Q: This site on a DUF4177 domain-containing protein from Mycoplasmatota mixes oily side chains, strand backbone and charges of both signs. How can an antibody Fv satisfy them together?

Target: MIMYKTEIIKGVKDTKLRSEKLAELINDQAKNGWDFESAIHAHKYDVIAIFKENPSYKLNQDINKGIKKVTSKFNKVVDAINSKE

Starting Fv: VH: DVQLQESGPSLVKPSQTLSLTCSVTGDPITNSFNSWIRKFPGNRLEYMGFVLPGGRPIYNPSLKSRISITRDTSKNQYYLDLNSVTTEDTATYYCANGFLEYWGQGTLVTVSA VL: DIVLTQSPATLSVTPGNSVSLSCRASQSVEDNLHWYQQKSHESPRLLIKYSSSLESGIPSRFSGSGSGTDFTLSINSVETEDFGMYFCQQNYLSPGTFGGGTKLEIK

Structure prediction before any mutation:
């Protein structure tokens, strides 16, 4: 199931600065696995943006968690063996 | 200012389709997220779904097999169709615009034999 | 689904006194938590968006705070027009969900 979330840019009157902040938000969300879908102008100078979960990013995170879990179990076994000495 | 008004039947029989219209004035519906929300007896609110400015709907998964949200941009209206209703669908239905900044007055729909 | 739990269910207050309403999320919603007021026979009215941002036209006696899982709506010096239901709502993860509400009533 694909997840969605919203974010807001609050009270930026200057239209150029508002656009720059939206671009920053889009780039920051993309780094965390959230792809820009759409935005609307809200009351006065607010912008509300909706983001869609990137399935490829989520899959990569799940694979990485699995790798860390296996590595952690191996290290615990090694530590237990070594501590008997 | 944006104004919304729900219209449609107040009584629907079980197994039928509940169909409602939201009429919007003051701004094109293509400029906003257009939502349907319902309030059950006992004050429980449920976000049913919404349609993006581009026209793609996003539905509450609990309703996805029964719900359809569509629109007619030339009339500045959007619509709710909820299939196969039961008495548990009795609620006050609201349309809302933006991120729920503007709401219609609500319309009570009773599902009864 | 993210569950929002509001407490107390009912809050009795004498006009002029201040109150705080609680909303707790079942998992972090960051600051994506919004507050609505609904009076009898009226539609919900947005008060606070994104935890603390006061919606235009809402009296300054309303304020919001919190992030993550714990959120508070505060009303400083309650007025008679403030009595009614208050709901919290999240759009952090779909589907958006509402809290069960707090009824603010005259003591």
């Amino acid at each position: 199931m694909i997840m969605y979330k919203t974010e807001i840019i609050k009270g930026v009157k200057d239209t150029k600065l508002r656009s720059e902040k939206l671009a920053e938000l889009i780039n920051d969300q993309a780094k965390n696995g959230w792809d820009f879908e759409s935005a609307i102008h809200a009351h006065k100078y607010d912008v509300i943006a909706i983001f869609k979960e990137n399935p490829s990013y989520k899959l990569n995170q799940d694979i990485n968690k699995g790798i860390k879990k296996v590595t952690s179990k191996f290290n615990k076994v090694v530590d237990a063996i070594n501590s008997k000495e | 200012d944006v104004q919304l008004q729900e219209s449609g039947p107040s009584l629907v029989k079980p197994s039928q389709t509940l169909s409602l219209t939201c009429s919007v004035t003051g701004d094109p519906i293509t400029n906003s997220f257009n939502s349907w929300i319902r309030k059950f007896p006992g004050n429980r609110l449920e976000y049913m779904g919404f349609v993006l400015p581009g026209g793609r709907p996003i539905y509450n998964p609990s309703l996805k097999s029964r719900i359809s949200i569509t629109r007619d941009t030339s009339k500045n209206q959007y619509y709710l169709d909820l299939n196969s209703v039961t008495t548990e669908d009795t609620a006050t239905y609201y349309c809302a615009n933006g991120f729920l900044e503007y709401w219609g007055q609500g319309t009570l729909v009773t599902v009864s034999a | 689904d993210i569950v929002l739990t509001q407490s107390p269910a009912t809050l009795s207050v004498t006009p002029g006194n201040s109150v705080s309403l609680s909303c707790r999320a079942s998992q972090s919603v960051e600051d994506n938590l919004h507050w609505y007021q609904q009076k009898s026979h009226e539609s919900p009215r947005l008060l606070i968006k994104y935890s603390s941002s006061l919606e235009s036209g809402i009296p300054s006696r309303f304020s919001g705070s919190g992030s993550g899982t714990d959120f508070t709506l505060s009303i400083n010096s309650v007025e008679t027009e403030d009595f009614g239901m208050y709901f919290c709502q999240q759009n952090y993860l779909s589907p958006g969900t509402f809290g069960g509400g707090t009824k603010l009533e005259i003591k």

A: The structures and binding changes here are all predictions, not measurements. Binder residues carry HC or LC for heavy or light chain, and unprefixed residues are the target's. Numbering is sequential along each chain.

Q: HC G98 grazes I40, HC E101 grazes A42 and H43, and LC Y50 hydrogen-bonds to T6 while lying against E7, I8 and K10. How do HC G98I, HC E101R and LC Y50R change affinity?

A: They probably lower it sharply. No reliable pose emerges, so contacts cannot explain why.

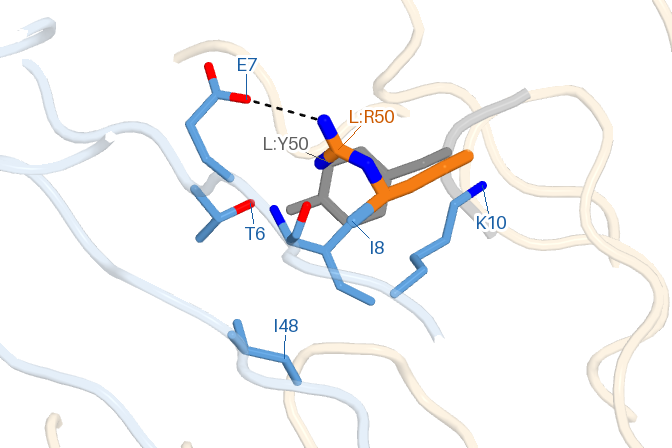
LC Y50R near T6, E7, I8 and K10, with the old side chain gray, the new orange and target residues blue. Only one of the repeated predictions is pictured each time, with dashes for its possible hydrogen bonds; the text goes by what most predictions agree on, which may be fewer bonds.

Q: HC I58 rests on Y4, and LC Y92 brushes Y4 and K5. Is LC Y50R with HC I58F and LC Y92I a gain-of-affinity combination?

A: No, predicted affinity falls steeply, and the pose is uncertain. Both variants share LC Y50R, which suggests, without proving, that arginine is unwelcome beside the positive K10.

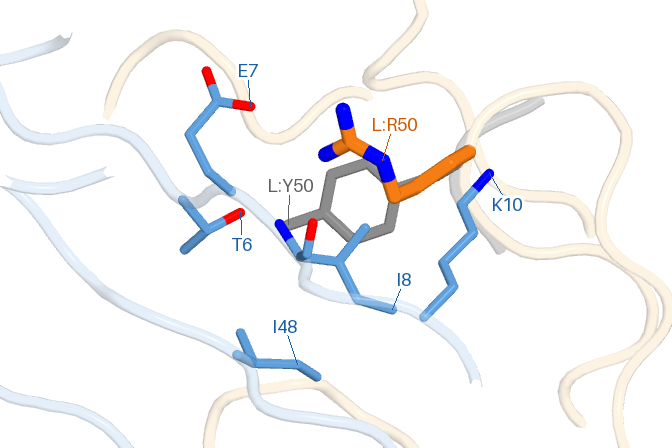
LC Y50R laid onto the earlier pose, near E7, I8 and K10.

Q: LC S52 skims K10. Evaluate the effect of LC S52N with HC G98K and LC Y92N, all at lightly touching positions.

A: There is no discernible effect on predicted affinity. HC K98 meets I40 and hydrogen-bonds to the H41 backbone, while both asparagines stay marginal. Extra contacts need not bring a net gain.

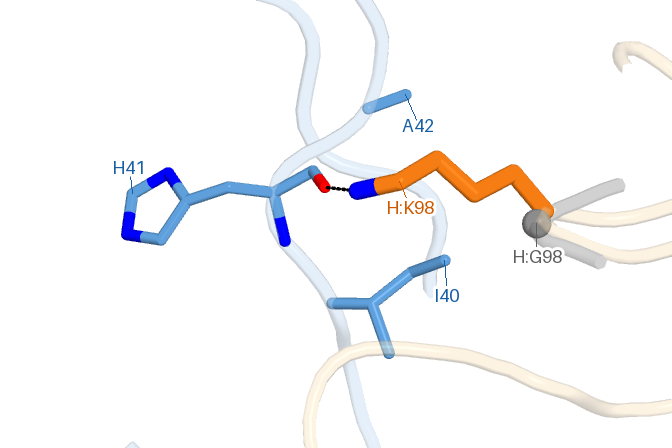
HC G98K beside I40, H41 and A42.

Q: LC S53 touches K10, and LC S94 lies against Y4, hydrogen-bonding to its backbone. Does a variant with HC G98A, LC S53A and LC S94G hold on more tightly?

A: Seemingly not; its predicted grip loosens. There is no dependable pose, though glycine might make the backbone that pairs with Y4 too flexible.

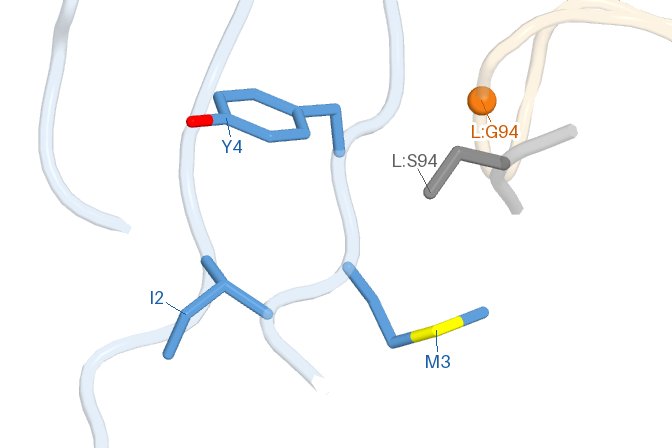
LC S94G laid onto the earlier pose, near M3 and Y4.

Q: Identify the impact of LC S94R alone, at that same Y4 contact.

A: Computed binding strength decreases. The pose is unresolved, but a long, charged side chain may suit this largely nonpolar spot poorly.

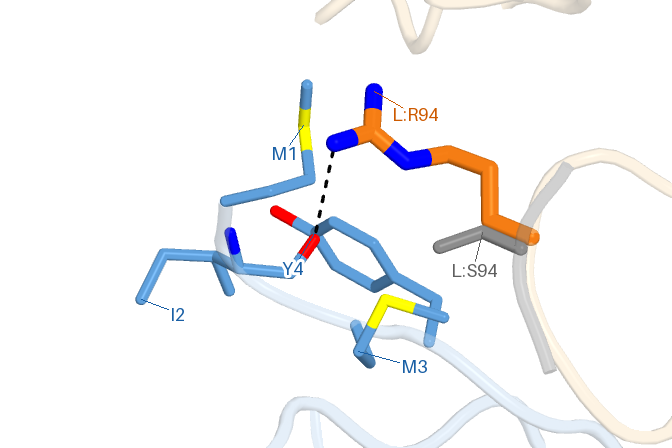
LC S94R near M1, I2, M3 and Y4.

Q: HC F33 in CDR-H1 covers I40 and I50. How does HC F33Y look for binding?

A: Unremarkable, with predicted binding about unchanged. Tyrosine keeps that packing, adds I48 and hydrogen-bonds to the S38 and I48 backbones. Those bonds may only repay the cost of stripping water from the hydroxyl.

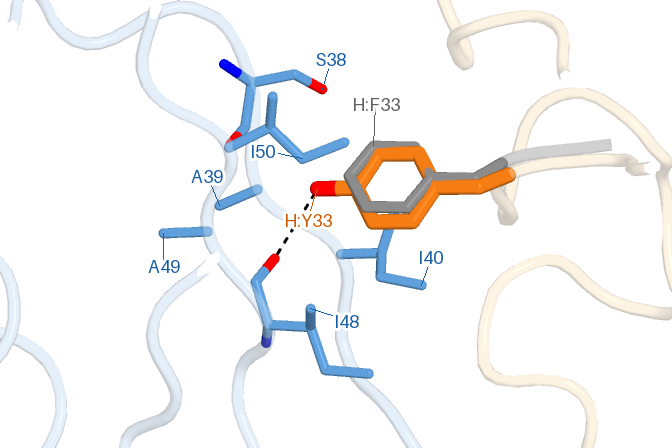
HC F33Y among S38, I40, I48 and I50.

Q: Returning to the positions by Y4, I40 and K10, respectively, how do HC I58Y, HC G98W and LC S52L change affinity?

A: The prediction leaves it much the same. HC Y58 spans Y4, E37 and I50, HC W98 reaches T6 and I48, and LC L52 makes no lasting contact. Lost hydrogen bonds, from HC R56 to Y4 and LC N91 to T6, may offset the added packing.

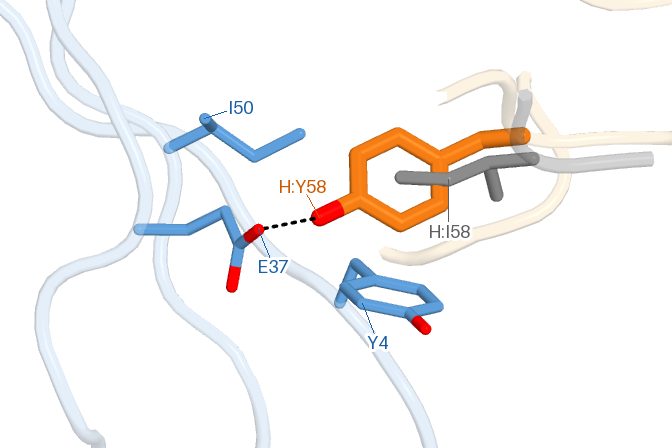
HC I58Y with Y4, E37 and I50.

Q: Is HC G98F alone, replacing the CDR-H3 glycine that grazes I40, a gain-of-affinity mutation?

A: Yes, modelled affinity improves, and this variant replaces the start as the current lead. The ring settles against T6 and I48, plausibly filling space that glycine leaves empty. The backbone bond with T6 shifts from LC N91 to LC Y92, and LC K49 loses its salt bridge to D46.

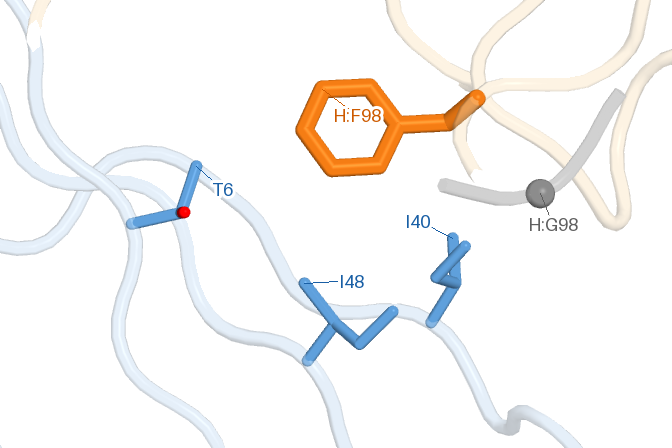
HC G98F with T6, I40 and I48.

Q: HC P53 in CDR-H2 leans on I40. Evaluate the effect of HC P53T.

A: Computed affinity shows no clear change. Threonine trades that packing for a hydrogen bond to S38, apparently an even exchange.

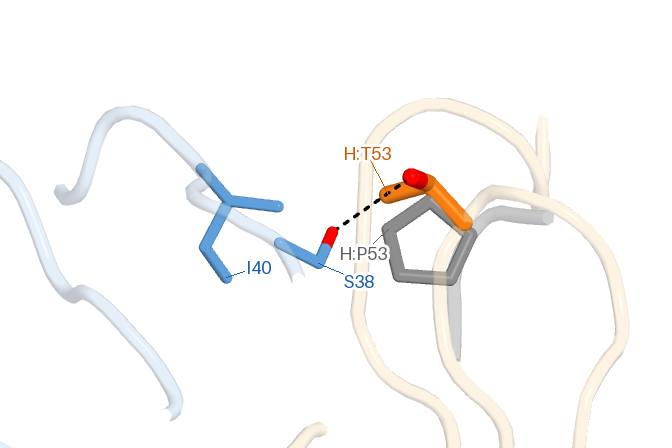
HC P53T beside S38 and I40.

Q: HC R56 forms a salt bridge with E37 near K52, HC F98 covers T6 and I48, and LC E30 sits near the like-charged E7. Does a variant with HC R56K, HC F98A and LC E30R hold on more tightly?

A: Seemingly yes, by prediction, and it becomes the current lead. LC R30 turns repulsion into a salt bridge with E7, a plausible driver, though not isolated. HC K56 keeps the E37 bridge and hydrogen-bonds to Y4. HC A98 merely brushes I40, but neighbouring HC F99 picks up T6 and I50, perhaps compensating for the missing ring.

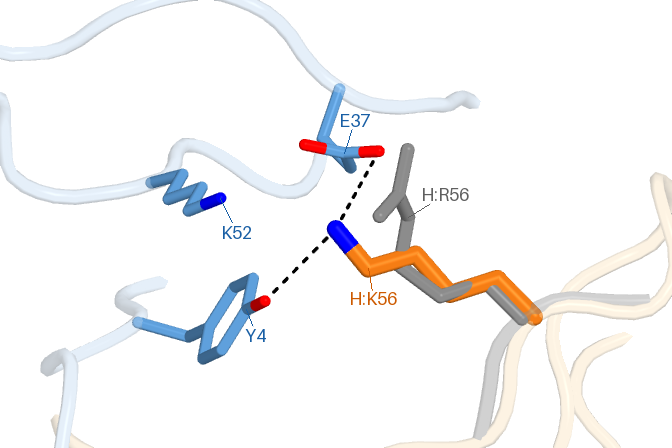
HC R56K near Y4, E37 and K52, with the old binder laid onto the new pose.

Q: HC F50 contacts I50, HC I58 contacts Y4, and LC L93 contacts M3 and W34. Identify the impact of HC F50L, HC I58W and LC L93W.

A: Predicted binding strength decreases greatly. Without a trustworthy pose, crowding by the tryptophans and thinner cover over I50 are only guesses.

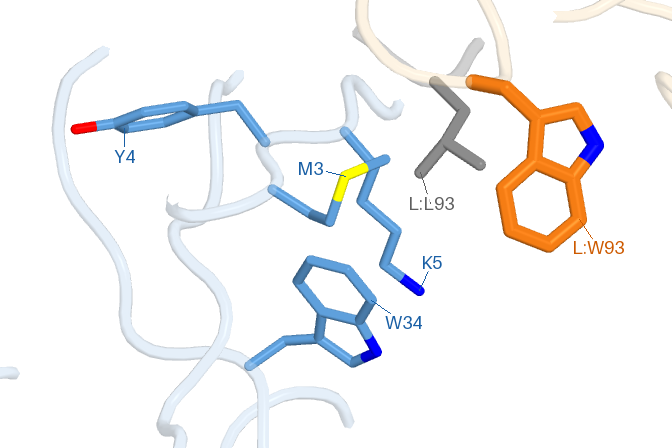
LC L93W laid onto the earlier pose, near M3, K5 and W34.

Q: With HC P53 on I40, LC L93 on M3 and W34, and LC S94 bonded to Y4, how do HC P53T, LC L93Y and LC S94L look?

A: Promising: predicted binding improves, making this the current lead. LC L94 preserves the backbone pairing with Y4 and nestles against Y4, T6 and I50. LC Y93 lies along M3 and K5, while HC T53 hardly engages. Since HC P53T alone changes little, the gain probably comes from the CDR-L3 pair, perhaps through leucine burying nonpolar surface.

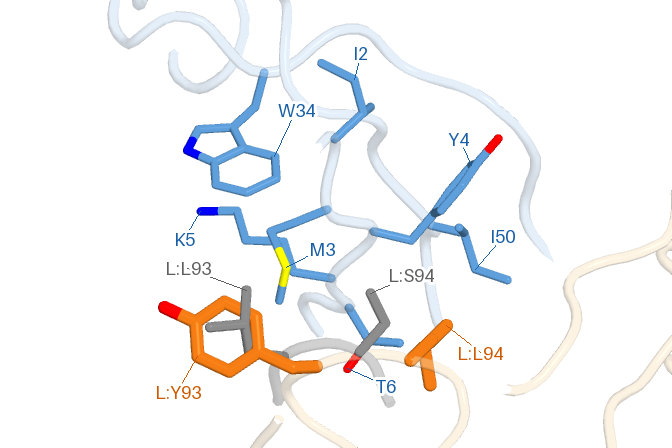
LC S94L and LC L93Y with M3, Y4, K5, T6 and I50.

Q: HC K56 pairs with E37, LC R30 pairs with E7, and LC L94 covers Y4, T6 and I50. How do the reversions HC K56R, LC R30E and LC L94S change affinity?

A: They are expected to lower it drastically. HC R56 still bonds to Y4 and E37, so the likelier causes are LC E30 repelling E7 and LC S94 giving up the packing on T6 and I50.

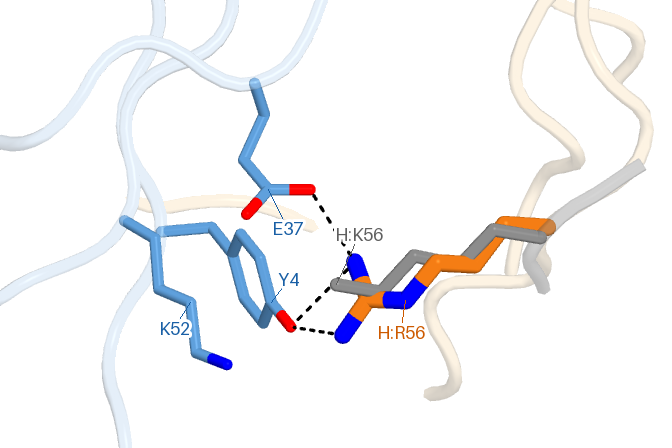
HC K56R with Y4, E37 and K52.

Q: HC N31 skims I40, LC R30 bridges to E7, and LC Y92 touches K5 and pairs with the T6 backbone. Are HC N31D, LC R30M and LC Y92W together a gain in affinity?

A: No, they reduce predicted affinity. HC D31 stays peripheral, and LC W92 keeps those contacts and adds E7. LC M30 has no stable partner, so the lost salt bridge is the main suspect.

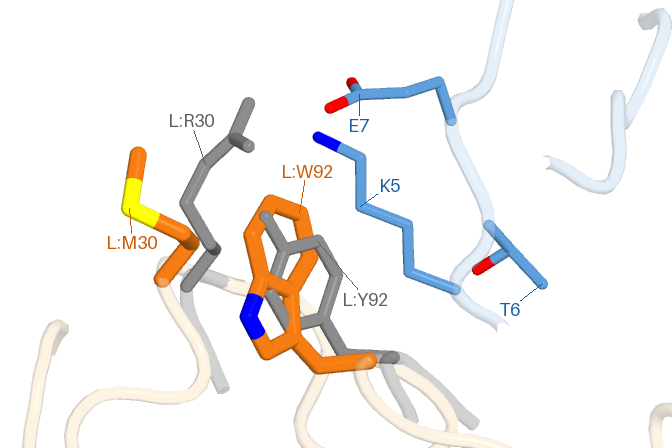
LC Y92W and LC R30M near K5, T6 and E7.

Q: HC T53 brushes S38 and I40, HC F99 covers T6, I40 and I48, and LC Y50 lies on I8 and K10. Evaluate the effect of HC T53V, HC F99L and LC Y50G.

A: Modelled affinity decreases severely. HC V53 stays marginal, HC L99 loses I40, and LC G50 offers only a backbone hydrogen bond to K10. The bridge from HC K56 to E37 also goes. Removing both rings probably sacrifices important packing, though the mutations cannot be separated.

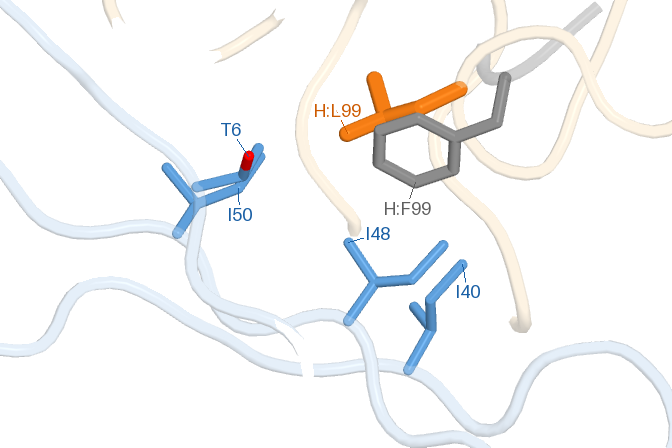
HC F99L among T6, I40, I48 and I50.

Q: LC R30 pairs with E7, LC Y93 rests on M3 and K5, and LC G96 has no consistent contact. Does a variant with LC R30K, LC Y93L and LC G96A hold on more tightly?

A: Seemingly not; its computed grip loosens. LC K30 keeps the salt bridge, but LC L93 misses K5, and LC L94 slips off I50. Reduced packing may be responsible, and LC A96, still without a steady contact, could act indirectly.

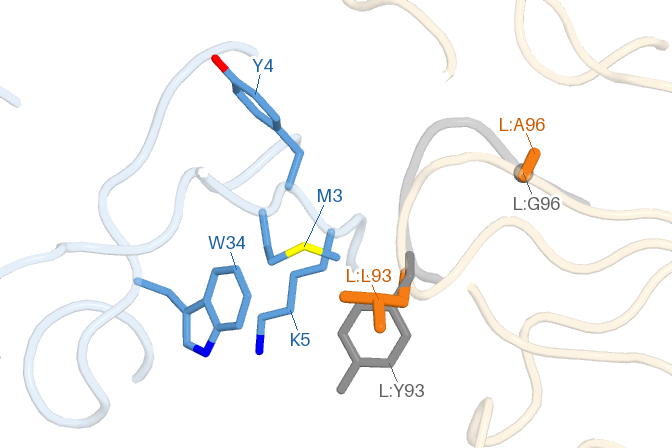
LC Y93L and LC G96A with M3, K5 and W34, the old binder laid onto the new pose.

Q: Which design comes out best overall?

A: The current lead, carrying HC P53T, HC R56K, HC G98A, LC E30R, LC L93Y and LC S94L. It is predicted to bind far better than the start, with moderate confidence in the modelled interface.

Final Fv: VH: DVQLQESGPSLVKPSQTLSLTCSVTGDPITNSFNSWIRKFPGNRLEYMGFVLTGGKPIYNPSLKSRISITRDTSKNQYYLDLNSVTTEDTATYYCANAFLEYWGQGTLVTVSA VL: DIVLTQSPATLSVTPGNSVSLSCRASQSVRDNLHWYQQKSHESPRLLIKYSSSLESGIPSRFSGSGSGTDFTLSINSVETEDFGMYFCQQNYYLPGTFGGGTKLEIK

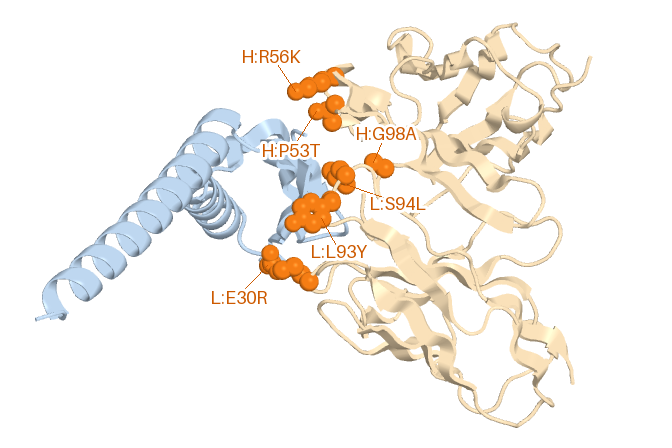
The final complex, with the target pale blue, the binder pale orange and side chains that differ from the start as orange spheres.

Q: What does this target want from a binder?

A: The predictions favor aromatic cover over I40, I48 and I50, supplied by HC F33, HC F50 and HC F99, with LC Y50 against I8 and K10. CDR-L3 pairs its backbone with Y4 and T6, and does best with LC Y93 along M3 and K5 and hydrophobic LC L94 reaching I50. Positive side chains meet the acids, LC R30 at E7 and HC K56 at E37. Phenylalanine helps at HC position 98, although alanine serves in the final combination.

They disfavor acidic or neutral residues facing E7, glycine or arginine at LC position 94, and loss of the interface rings, though most of this evidence comes from combined mutations. Extra hydrogen bonds alone bring little predicted benefit.